Point changes in a nanobody against an antibiotic biosynthesis monooxygenase

Target, antibiotic biosynthesis monooxygenase from the Terrabacteria group: MGFRRAPLNDLYTHGRWVVKEGAQEKLRAAWQEFAEWTSENVPGAIPGQARLLEDLDDPRVFYSFGPWESLEAIAAWRANPGFQERIGRIREVLDSVETHTLRTVVAR

Starting nanobody (VHH), numbered sequentially along the chain: EVQLVESGGGQVETGGSLRLSCQASGSLSIINVMAWFRQRPGKEREFVATISIRRGYTTYGSSVKGRFTISRDNAKSTVYLQMNSLKPEDTAVYYCYAYYGGFGSWGQGTQVTVSS

Backbone model:
């Protein structure tokens, strides 16, 4: 068991997070709690693989990626009251957020 | 904020069919995904079906796959749930849900009752 390589058609969620001036640490902390909650409470989240990345060209921009087992799991996650509560708090430190659901079409 | 209004619920005999509608305020173009959930008596709200708005990808919960079909009509800003071969176990309040740019909106729900 253990670690396996992603096959074609793996699913990811993605976010582009633009923080209010000076709110970088607040986003990092809130996103970390959100990712931990997701891993512990949401079926179909693939643990240990979620990332929040800072944009080295724009200090107010962050990107996130997280893999998922199914579209059903993503839909249930986004509809979960825990998701809505946490996203609501995160939005307080954002100027904007843009999210996507992605499928792998090329993998090496 | 997107507002959602469900309709089409009611009482139907086992083996019958119903079509639920969920009309969104404004254009569907700002919505990433619309979904149906249901809450059966004494149970937690559970996933039924989802449709990605731009591409039309659909997914179904295992208990309804093959019997229910989700679809959209962009011109009417409406998503449908066609429910065929209904069983008493499908008795529930059905809720429409829209996810759009990190926000979620729920409809008020519509009751479906399947009698023997």
């Amino acid at each position: 068991m253990g670690f396996r390589r992603a096959p074609l058609n793996d699913l990811y969620t993605h976010g582009r997070w633009v923080v209010k001036e000076g709110a970088q640490e607040k986003l990092r902390a809130a996103w970390q709690e959100f990712a931990e909650w997701t891993s512990e409470n949401v079926p179909g989240a693939i643990p240990g693989q979620a990332r929040l990345l800072e944009d080295l060209d724009d200090p107010r921009v962050f990107y996130s990626f997280g893999p998922w087992e199914s579209l059903e799991a993503i839909a249930a996650w986004r509809a979960n009251p825990g998701f809505q509560e946490r996203i609501g708090r995160i939005r307080e430190v954002l100027d904007s957020v843009e999210t996507h659901t992605l499928r792998t079409v090329v993998a090496r | 904020e997107v507002q959602l209004v469900e309709s089409g619920g009611g009482q139907v005999e086992t083996g019958g069919s119903l079509r639920l509608s969920c009309q969104a305020s404004g254009s569907l173009s700002i919505i990433n995904v619309m979904a149906w959930f249901r809450q059966r008596p004494g149970k937690e709200r559970e996933f039924v079906a989802t449709i990605s708005i731009r591409r039309g990808y659909t997914t179904y919960g295992s208990s309804v796959k093959g019997r229910f079909t989700i679809s959209r009509d962009n011109a009417k800003s409406t998503v449908y749930l066609q429910m065929n071969s209904l069983k008493p176990e499908d008795t529930a309040v059905y809720y429409c849900y829209a996810y759009y740019g990190g926000f979620g909106s729920w409809g008020q729900g519509t009751q479906v009752t399947v009698s023997s």

All structures and binding effects here were predicted from modelled interfaces, and none was measured.

1. The first mutant was p.Asn32Ser + p.Tyr57Leu. Of the two, the starting design and the mutant, the better predicted binder was the mutant, which became the template for the next changes. In CDR1, Asn32 had grazed target Thr99, and serine made no lasting contact. In CDR2, Tyr57 had only brushed target Arg103, whereas leucine settled against target Leu71. That new hydrophobic pairing looked like the likelier source of the gain, although this mutant alone could not separate the two changes.

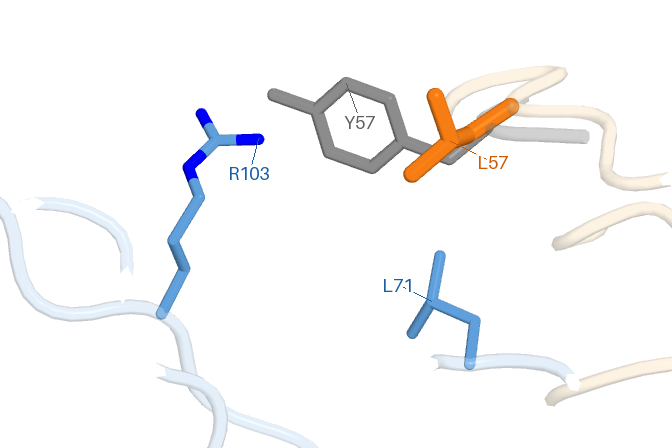
The p.Tyr57Leu change with target Leu71 and Arg103, showing the old side chain in gray, the new one in orange and target residues in blue. The close-ups each come from a single predicted structure, whose polar contacts are dashed; the discussion ignores those that don't recur across predictions.

2. With p.Gly102Ile, the complex was predicted to be more stable, and the change was carried forward. Gly102 in CDR3 had offered a backbone hydrogen bond to target Arg91. Isoleucine instead lay against target Ile87, Arg91 and Val97, while the backbone of binder Gly101 gained a hydrogen bond to target Thr99. The branched side chain probably helped by covering a nonpolar patch, to which the aliphatic part of an arginine can also contribute.

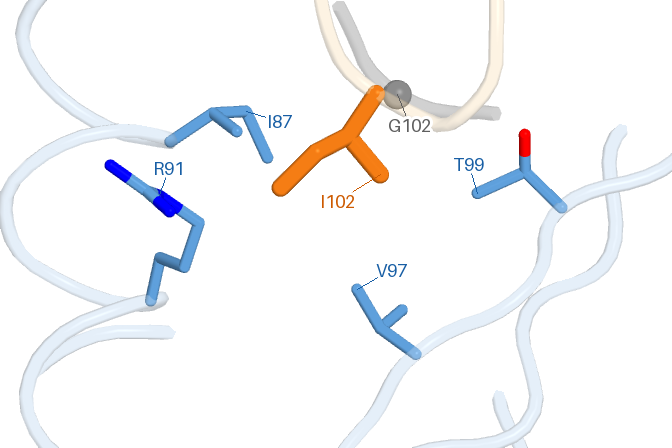
The p.Gly102Ile change with target Ile87, Arg91, Val97 and Thr99.

3. Introducing p.Phe103Ala gave no real shift in predicted binding, so the template stayed as it was. The CDR3 phenylalanine had rested on target Arg91, and alanine kept only a faint contact with target Gln84. Meanwhile, binder Ile102 picked up target Trp17 and Thr99. Either the ring contributed little, or its neighbour's extra packing made up for the loss.

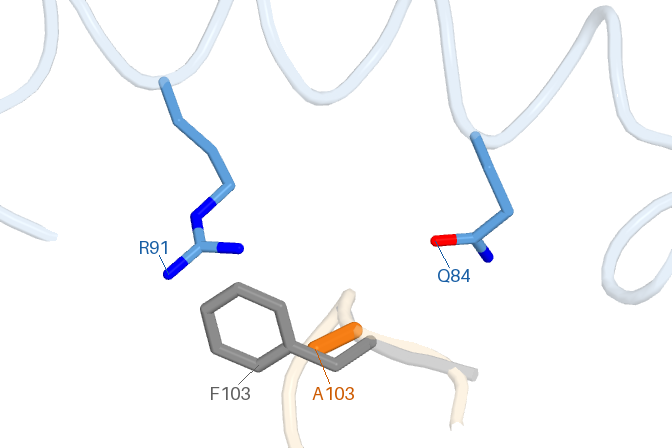
The p.Phe103Ala change with target Gln84 and Arg91.

4. Between the template and p.Arg55Gln + p.Gly104Glu, the template was by far the better predicted binder and was kept. Arg55 in CDR2 had sat near the like charge of target Arg103, and the backbone of Gly104 in CDR3 had hydrogen-bonded to target Gln84. The mutant could not be placed reliably on the target, leaving no new contacts to interpret. Relieving a charge repulsion would normally help, which cast suspicion on the glutamate, but neither change was tested alone.

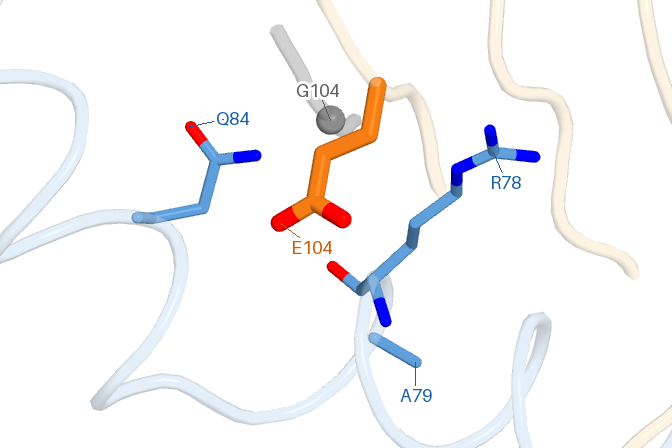
The p.Gly104Glu change with target Arg78, Ala79 and Gln84.

5. When the binder acquired p.Tyr97Ser + p.Ile102Val, the modelled complex was far less stable, and both changes were dropped. Tyr97 in CDR3 had hydrogen-bonded to the backbone of target Arg78 and leaned on target Ala79, while Ile102 had covered target Ile87, Arg91 and Val97. No trustworthy binding arrangement emerged for the mutant. Shrinking both side chains may have removed too much packing at once, though the share due to each was unknown.

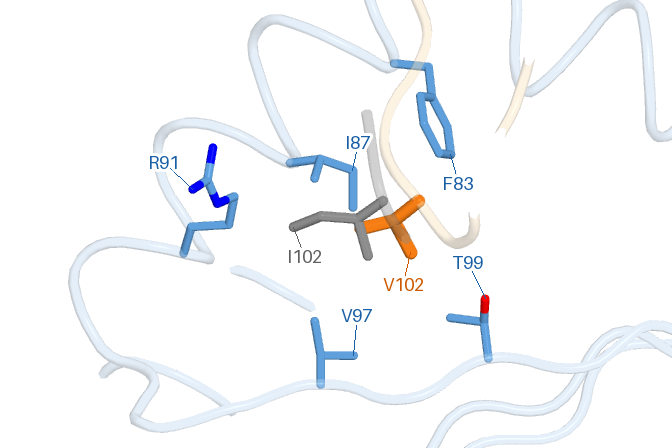
The p.Ile102Val change with target Phe83, Ile87, Arg91, Val97 and Thr99.

6. Introducing p.Gly104Asp brought a decline in predicted binding, so glycine stayed. Its backbone hydrogen bond to target Gln84 gave way to simple packing between aspartate and that glutamine. The backbone of binder Ile102 formed a hydrogen bond to Gln84 instead, apparently without compensating. This spot may need glycine's backbone freedom, or it may be a costly place to strip water from a charged group.

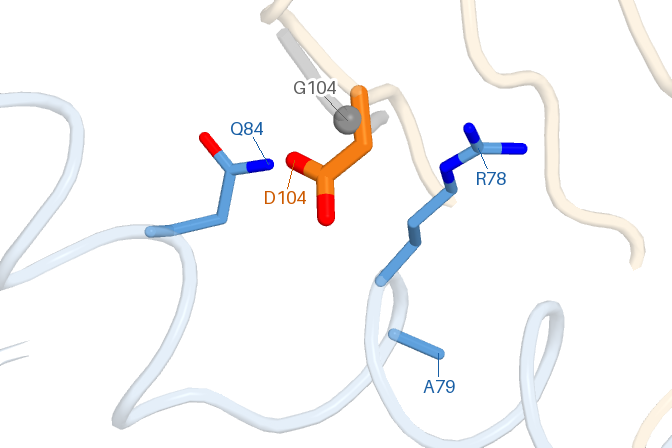
The p.Gly104Asp change with target Arg78, Ala79 and Gln84.

7. Of the template and p.Tyr97Phe, the better predicted binder was the mutant, which became the new template. Removing the hydroxyl cost the hydrogen bond to the backbone of target Arg78, but the ring now lay against both Arg78 and Ala79 of the target. An interface hydroxyl has to repay the cost of leaving water, and this one possibly did not. A plain ring seemed to fit this helix surface better.

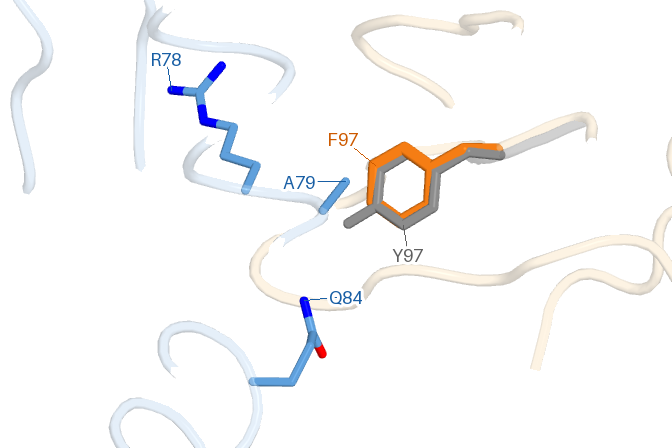
The p.Tyr97Phe change with target Arg78, Ala79 and Gln84.

8. With p.Tyr99Leu, the complex was predicted to be much less stable, and the template was retained. Tyr99 in CDR3 had pressed against target Arg78 and Phe83 and hydrogen-bonded to target Thr99. Leucine kept only the Arg78 contact, and binder Gly101 also lost its hydrogen bond to target Thr99. Binder Arg55 was no longer near target Arg103, but that did not rescue the mutant. Leucine probably lacked the reach and flat face needed to engage Phe83.

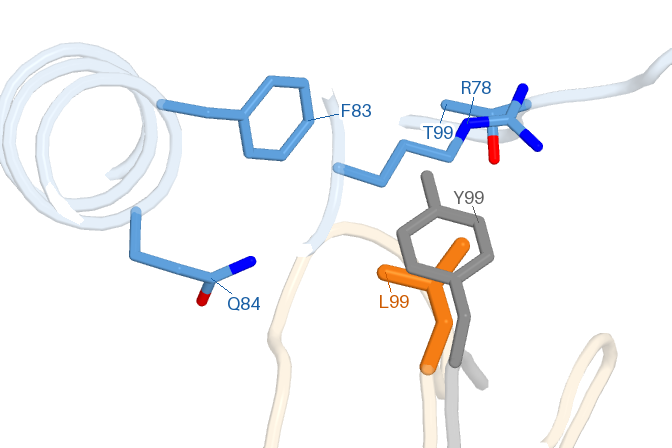
The p.Tyr99Leu change with target Arg78, Phe83, Gln84 and Thr99.

9. Introducing p.Phe103Ala, this time on the template carrying Phe97, left predicted binding about where it was, and the change was not kept. Alanine only skimmed target Arg91, where the ring had rested, and binder Ile102 again gained target Trp17 and Thr99. Getting the same result in two backgrounds strengthened the inference that this ring was dispensable, even though it sat in the interface.

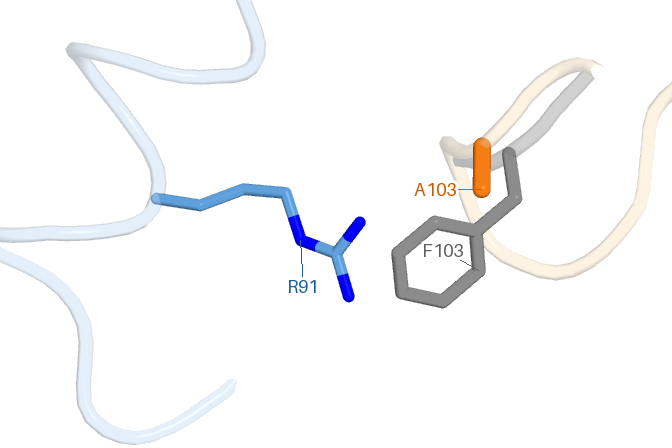
The p.Phe103Ala change with target Arg91.

10. Between the template and p.Tyr99Phe, neither was clearly the better predicted binder, so tyrosine stayed. Phenylalanine preserved the contacts with target Arg78 and Phe83 while giving up the hydrogen bond to target Thr99. Set beside the leucine result, this suggested that the aromatic ring did most of the work at binder position 99 and that the hydroxyl added little overall.

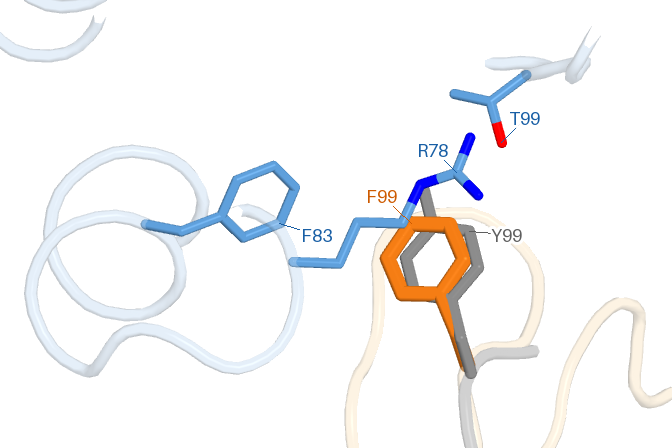
The p.Tyr99Phe change with target Arg78, Phe83 and Thr99.

11. With the reversion p.Ser32Asn, the modelled complex was about as stable as before, and the template kept serine. Neither residue held a persistent contact with the target. Since undoing this half of the first mutant made little difference, the earlier gain most likely came from binder Leu57.

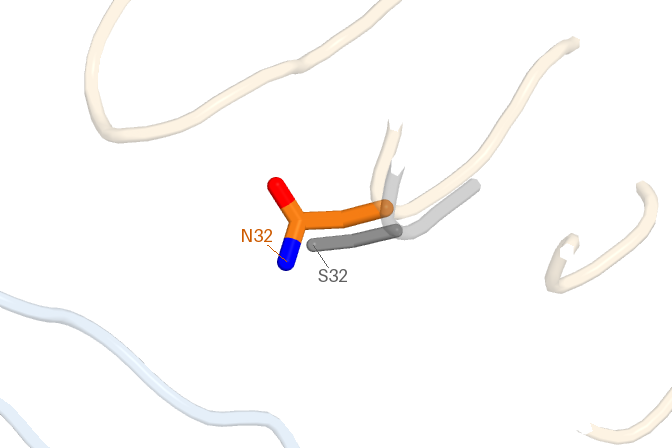
The p.Ser32Asn change, with no target residue near enough to be drawn.

12. Introducing p.Tyr99Leu + p.Gly104Lys produced a steep decline in predicted binding, and the pair was discarded. In the template, Tyr99 engaged target Arg78, Phe83 and Thr99, while Gly104 by now made only light contact with target Gln84. The mutant had no dependable placement on the target. Leu99 had already been very damaging alone, so the result said little about the lysine itself.

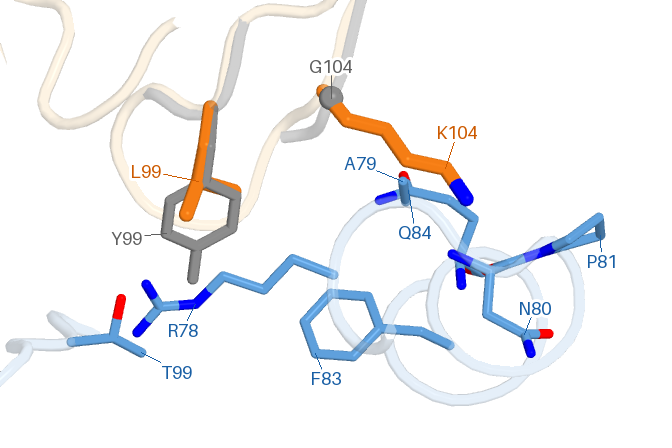
The p.Tyr99Leu + p.Gly104Lys mutant laid onto the earlier design's pose, with target Arg78, Ala79, Asn80, Pro81, Phe83, Gln84 and Thr99.

13. Of the template and p.Phe97Leu + p.Phe103Pro, the template was predicted to bind far better and remained in place. Phe97 had covered target Arg78 and Ala79, and Phe103 had met target Arg91, but the mutant's position was too uncertain to assign contacts. Leucine may have been a poor substitute for the flat ring at 97. Proline also restricts the backbone and removes an amide hydrogen, so it could have distorted CDR3 even where alanine was tolerated. The two explanations could not be told apart.

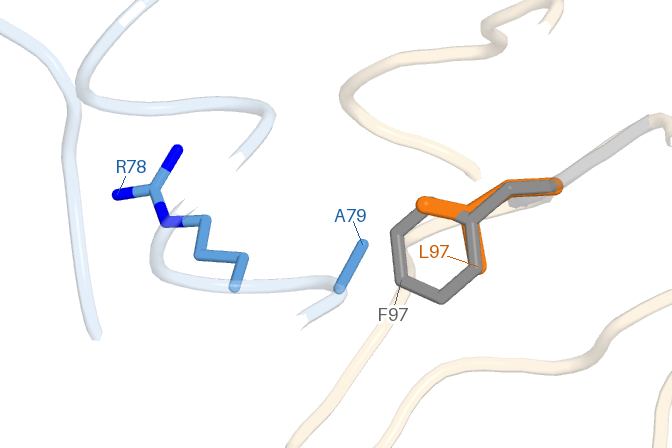
The p.Phe97Leu change, with the mutant laid onto the earlier design's pose beside target Arg78 and Ala79.

14. When the binder acquired p.Tyr99Trp, the complex was predicted to be less stable, and the change was dropped. Tryptophan still reached target Arg78 and Phe83 but made no hydrogen bond to target Thr99. Phenylalanine had lost that bond without penalty, so the size or shape of the indole was the more plausible problem. The setback was smaller than with leucine, consistent with a preference for aromatic side chains.

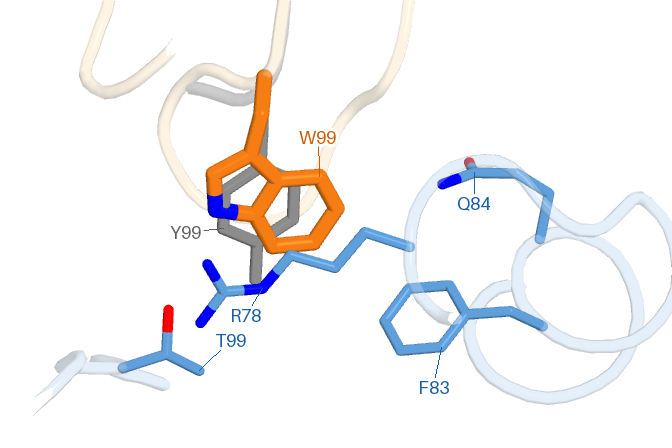
The p.Tyr99Trp change with target Arg78, Phe83, Gln84 and Thr99.

15. Introducing p.Tyr99Asp led to a large decline in predicted binding, so the template stood. Tyrosine's contacts with target Arg78, Phe83 and Thr99 gave way to a model with no credible bound position. An acid near Arg78 might look like a chance for a salt bridge, but aspartate is short and strongly hydrated. It probably could not replace the broad surface that a ring presented to both Arg78 and Phe83.

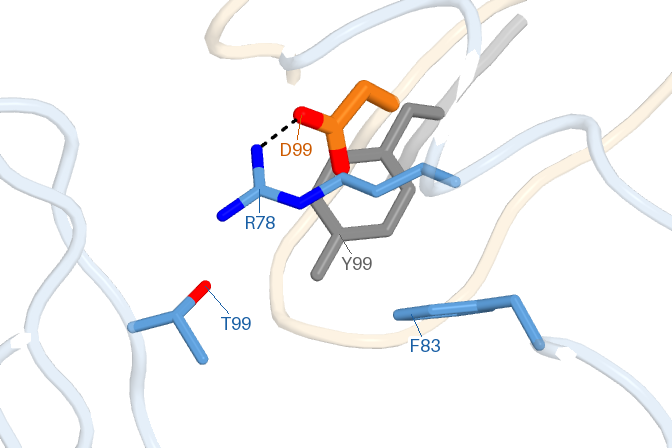
The p.Tyr99Asp change with target Arg78, Phe83 and Thr99.

16. With p.Thr59Arg, the modelled complex was far less stable, and threonine was retained. Both the old and the new CDR2 side chain lay against target Leu71, so the contacts did not explain the loss. A long, charged residue might be awkward beside that hydrophobic spot, but this remained a guess.

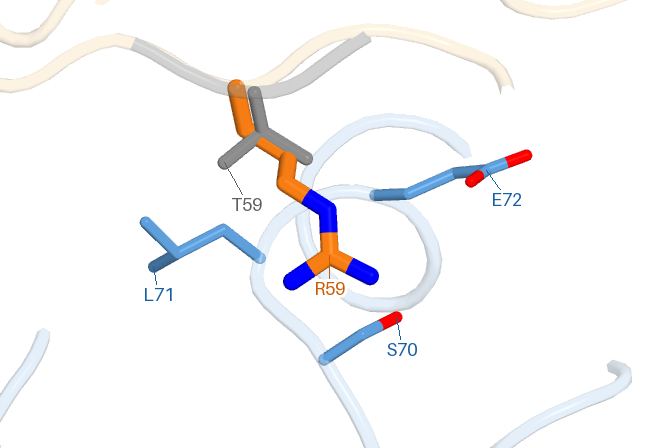
The p.Thr59Arg change with target Ser70, Leu71 and Glu72.

17. Introducing p.Thr50Tyr + p.Ile102Ala improved predicted binding, and both changes entered the template. Thr50 in CDR2 had scarcely reached target Ala75, whereas tyrosine lay across target Leu71 and Ala75. At 102, isoleucine's packing gave way to glancing alanine contacts with target Phe83, Gln84, Ile87, Arg91, Val97 and Thr99. Binder Phe37 gained target Ala75, and the backbone hydrogen bond of binder Gly101 switched from target Thr99 to Arg91. The tyrosine may have filled a gap, and the alanine may have let CDR3 resettle. Without either single change, the credit belonged to the pair.

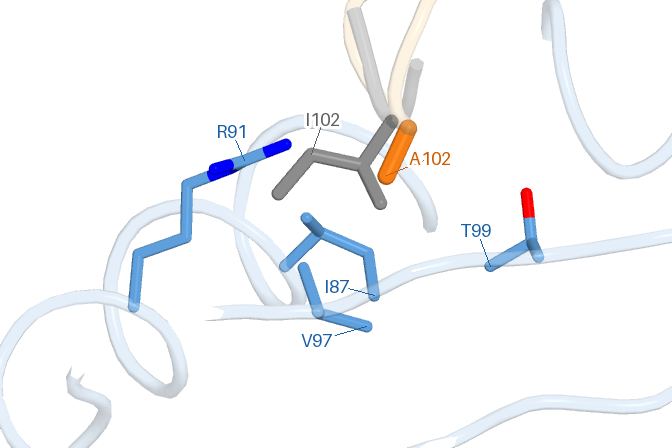
The p.Ile102Ala change with target Ile87, Arg91, Val97 and Thr99.

18. Between the template and p.Leu57Gln + p.Tyr99Met, the template was much the better predicted binder, and neither change was kept. Where Leu57 had sat against target Leu71, glutamine made only slight contact with target Leu71 and Arg103. Met99 held on to target Arg78 but lost Phe83 and the hydrogen bond to Thr99, and binder Gly101 lost its bond to target Arg91. Methionine thus echoed the contacts of leucine at 99, although the weakened packing at 57 could also have contributed.

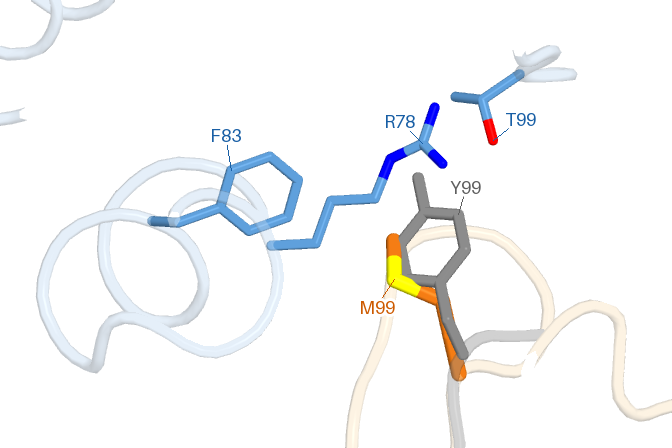
The p.Tyr99Met change with target Arg78, Phe83 and Thr99.

The best design overall was mutant 17, which differed from the start by p.Asn32Ser + p.Thr50Tyr + p.Tyr57Leu + p.Tyr97Phe + p.Gly102Ala. It was predicted to bind far better than the starting nanobody, and its interface was modelled with confidence.

Its sequence: EVQLVESGGGQVETGGSLRLSCQASGSLSIISVMAWFRQRPGKEREFVAYISIRRGLTTYGSSVKGRFTISRDNAKSTVYLQMNSLKPEDTAVYYCFAYYGAFGSWGQGTQVTVSS

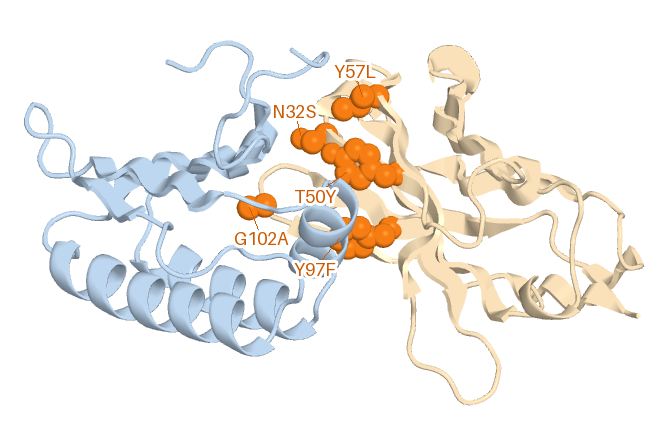
The whole final complex, with the target in pale blue, the binder in pale orange and the side chains that differ from the start as orange spheres.

Taken together, the predictions favored a binder that covered the target's helical surface with aromatic and nonpolar side chains. The clearest requirement was at binder position 99, where tyrosine or phenylalanine spanned target Arg78 and Phe83. At 97, phenylalanine was preferred to tyrosine against target Arg78 and Ala79. In CDR2, Tyr50, Leu57 and Thr59 gathered around target Leu71. Framework residues Phe37, Phe47 and Trp106 covered target Glu72, Ala75, Ala76 and Ala79 between them, but were never varied.

Further along CDR3, the favored design kept Gly101 and Gly104, whose backbones hydrogen-bonded to target Arg91 and Gln84 respectively. At 102, isoleucine beat glycine, and alanine did well in the company of Tyr50. Position 32 accepted serine or asparagine, and 103 accepted phenylalanine or alanine. Binder Arg55 remained near target Arg103, and the value of removing that like-charge pair was left unsettled.

The predictions argued against leucine, aspartate or the bulkier tryptophan at binder position 99, arginine at 59 and aspartate at 104. Glutamate and lysine at 104 were also suspect, though they appeared only alongside other changes. At both 97 and 99, the models favored a well-fitting ring more than a side-chain hydrogen bond.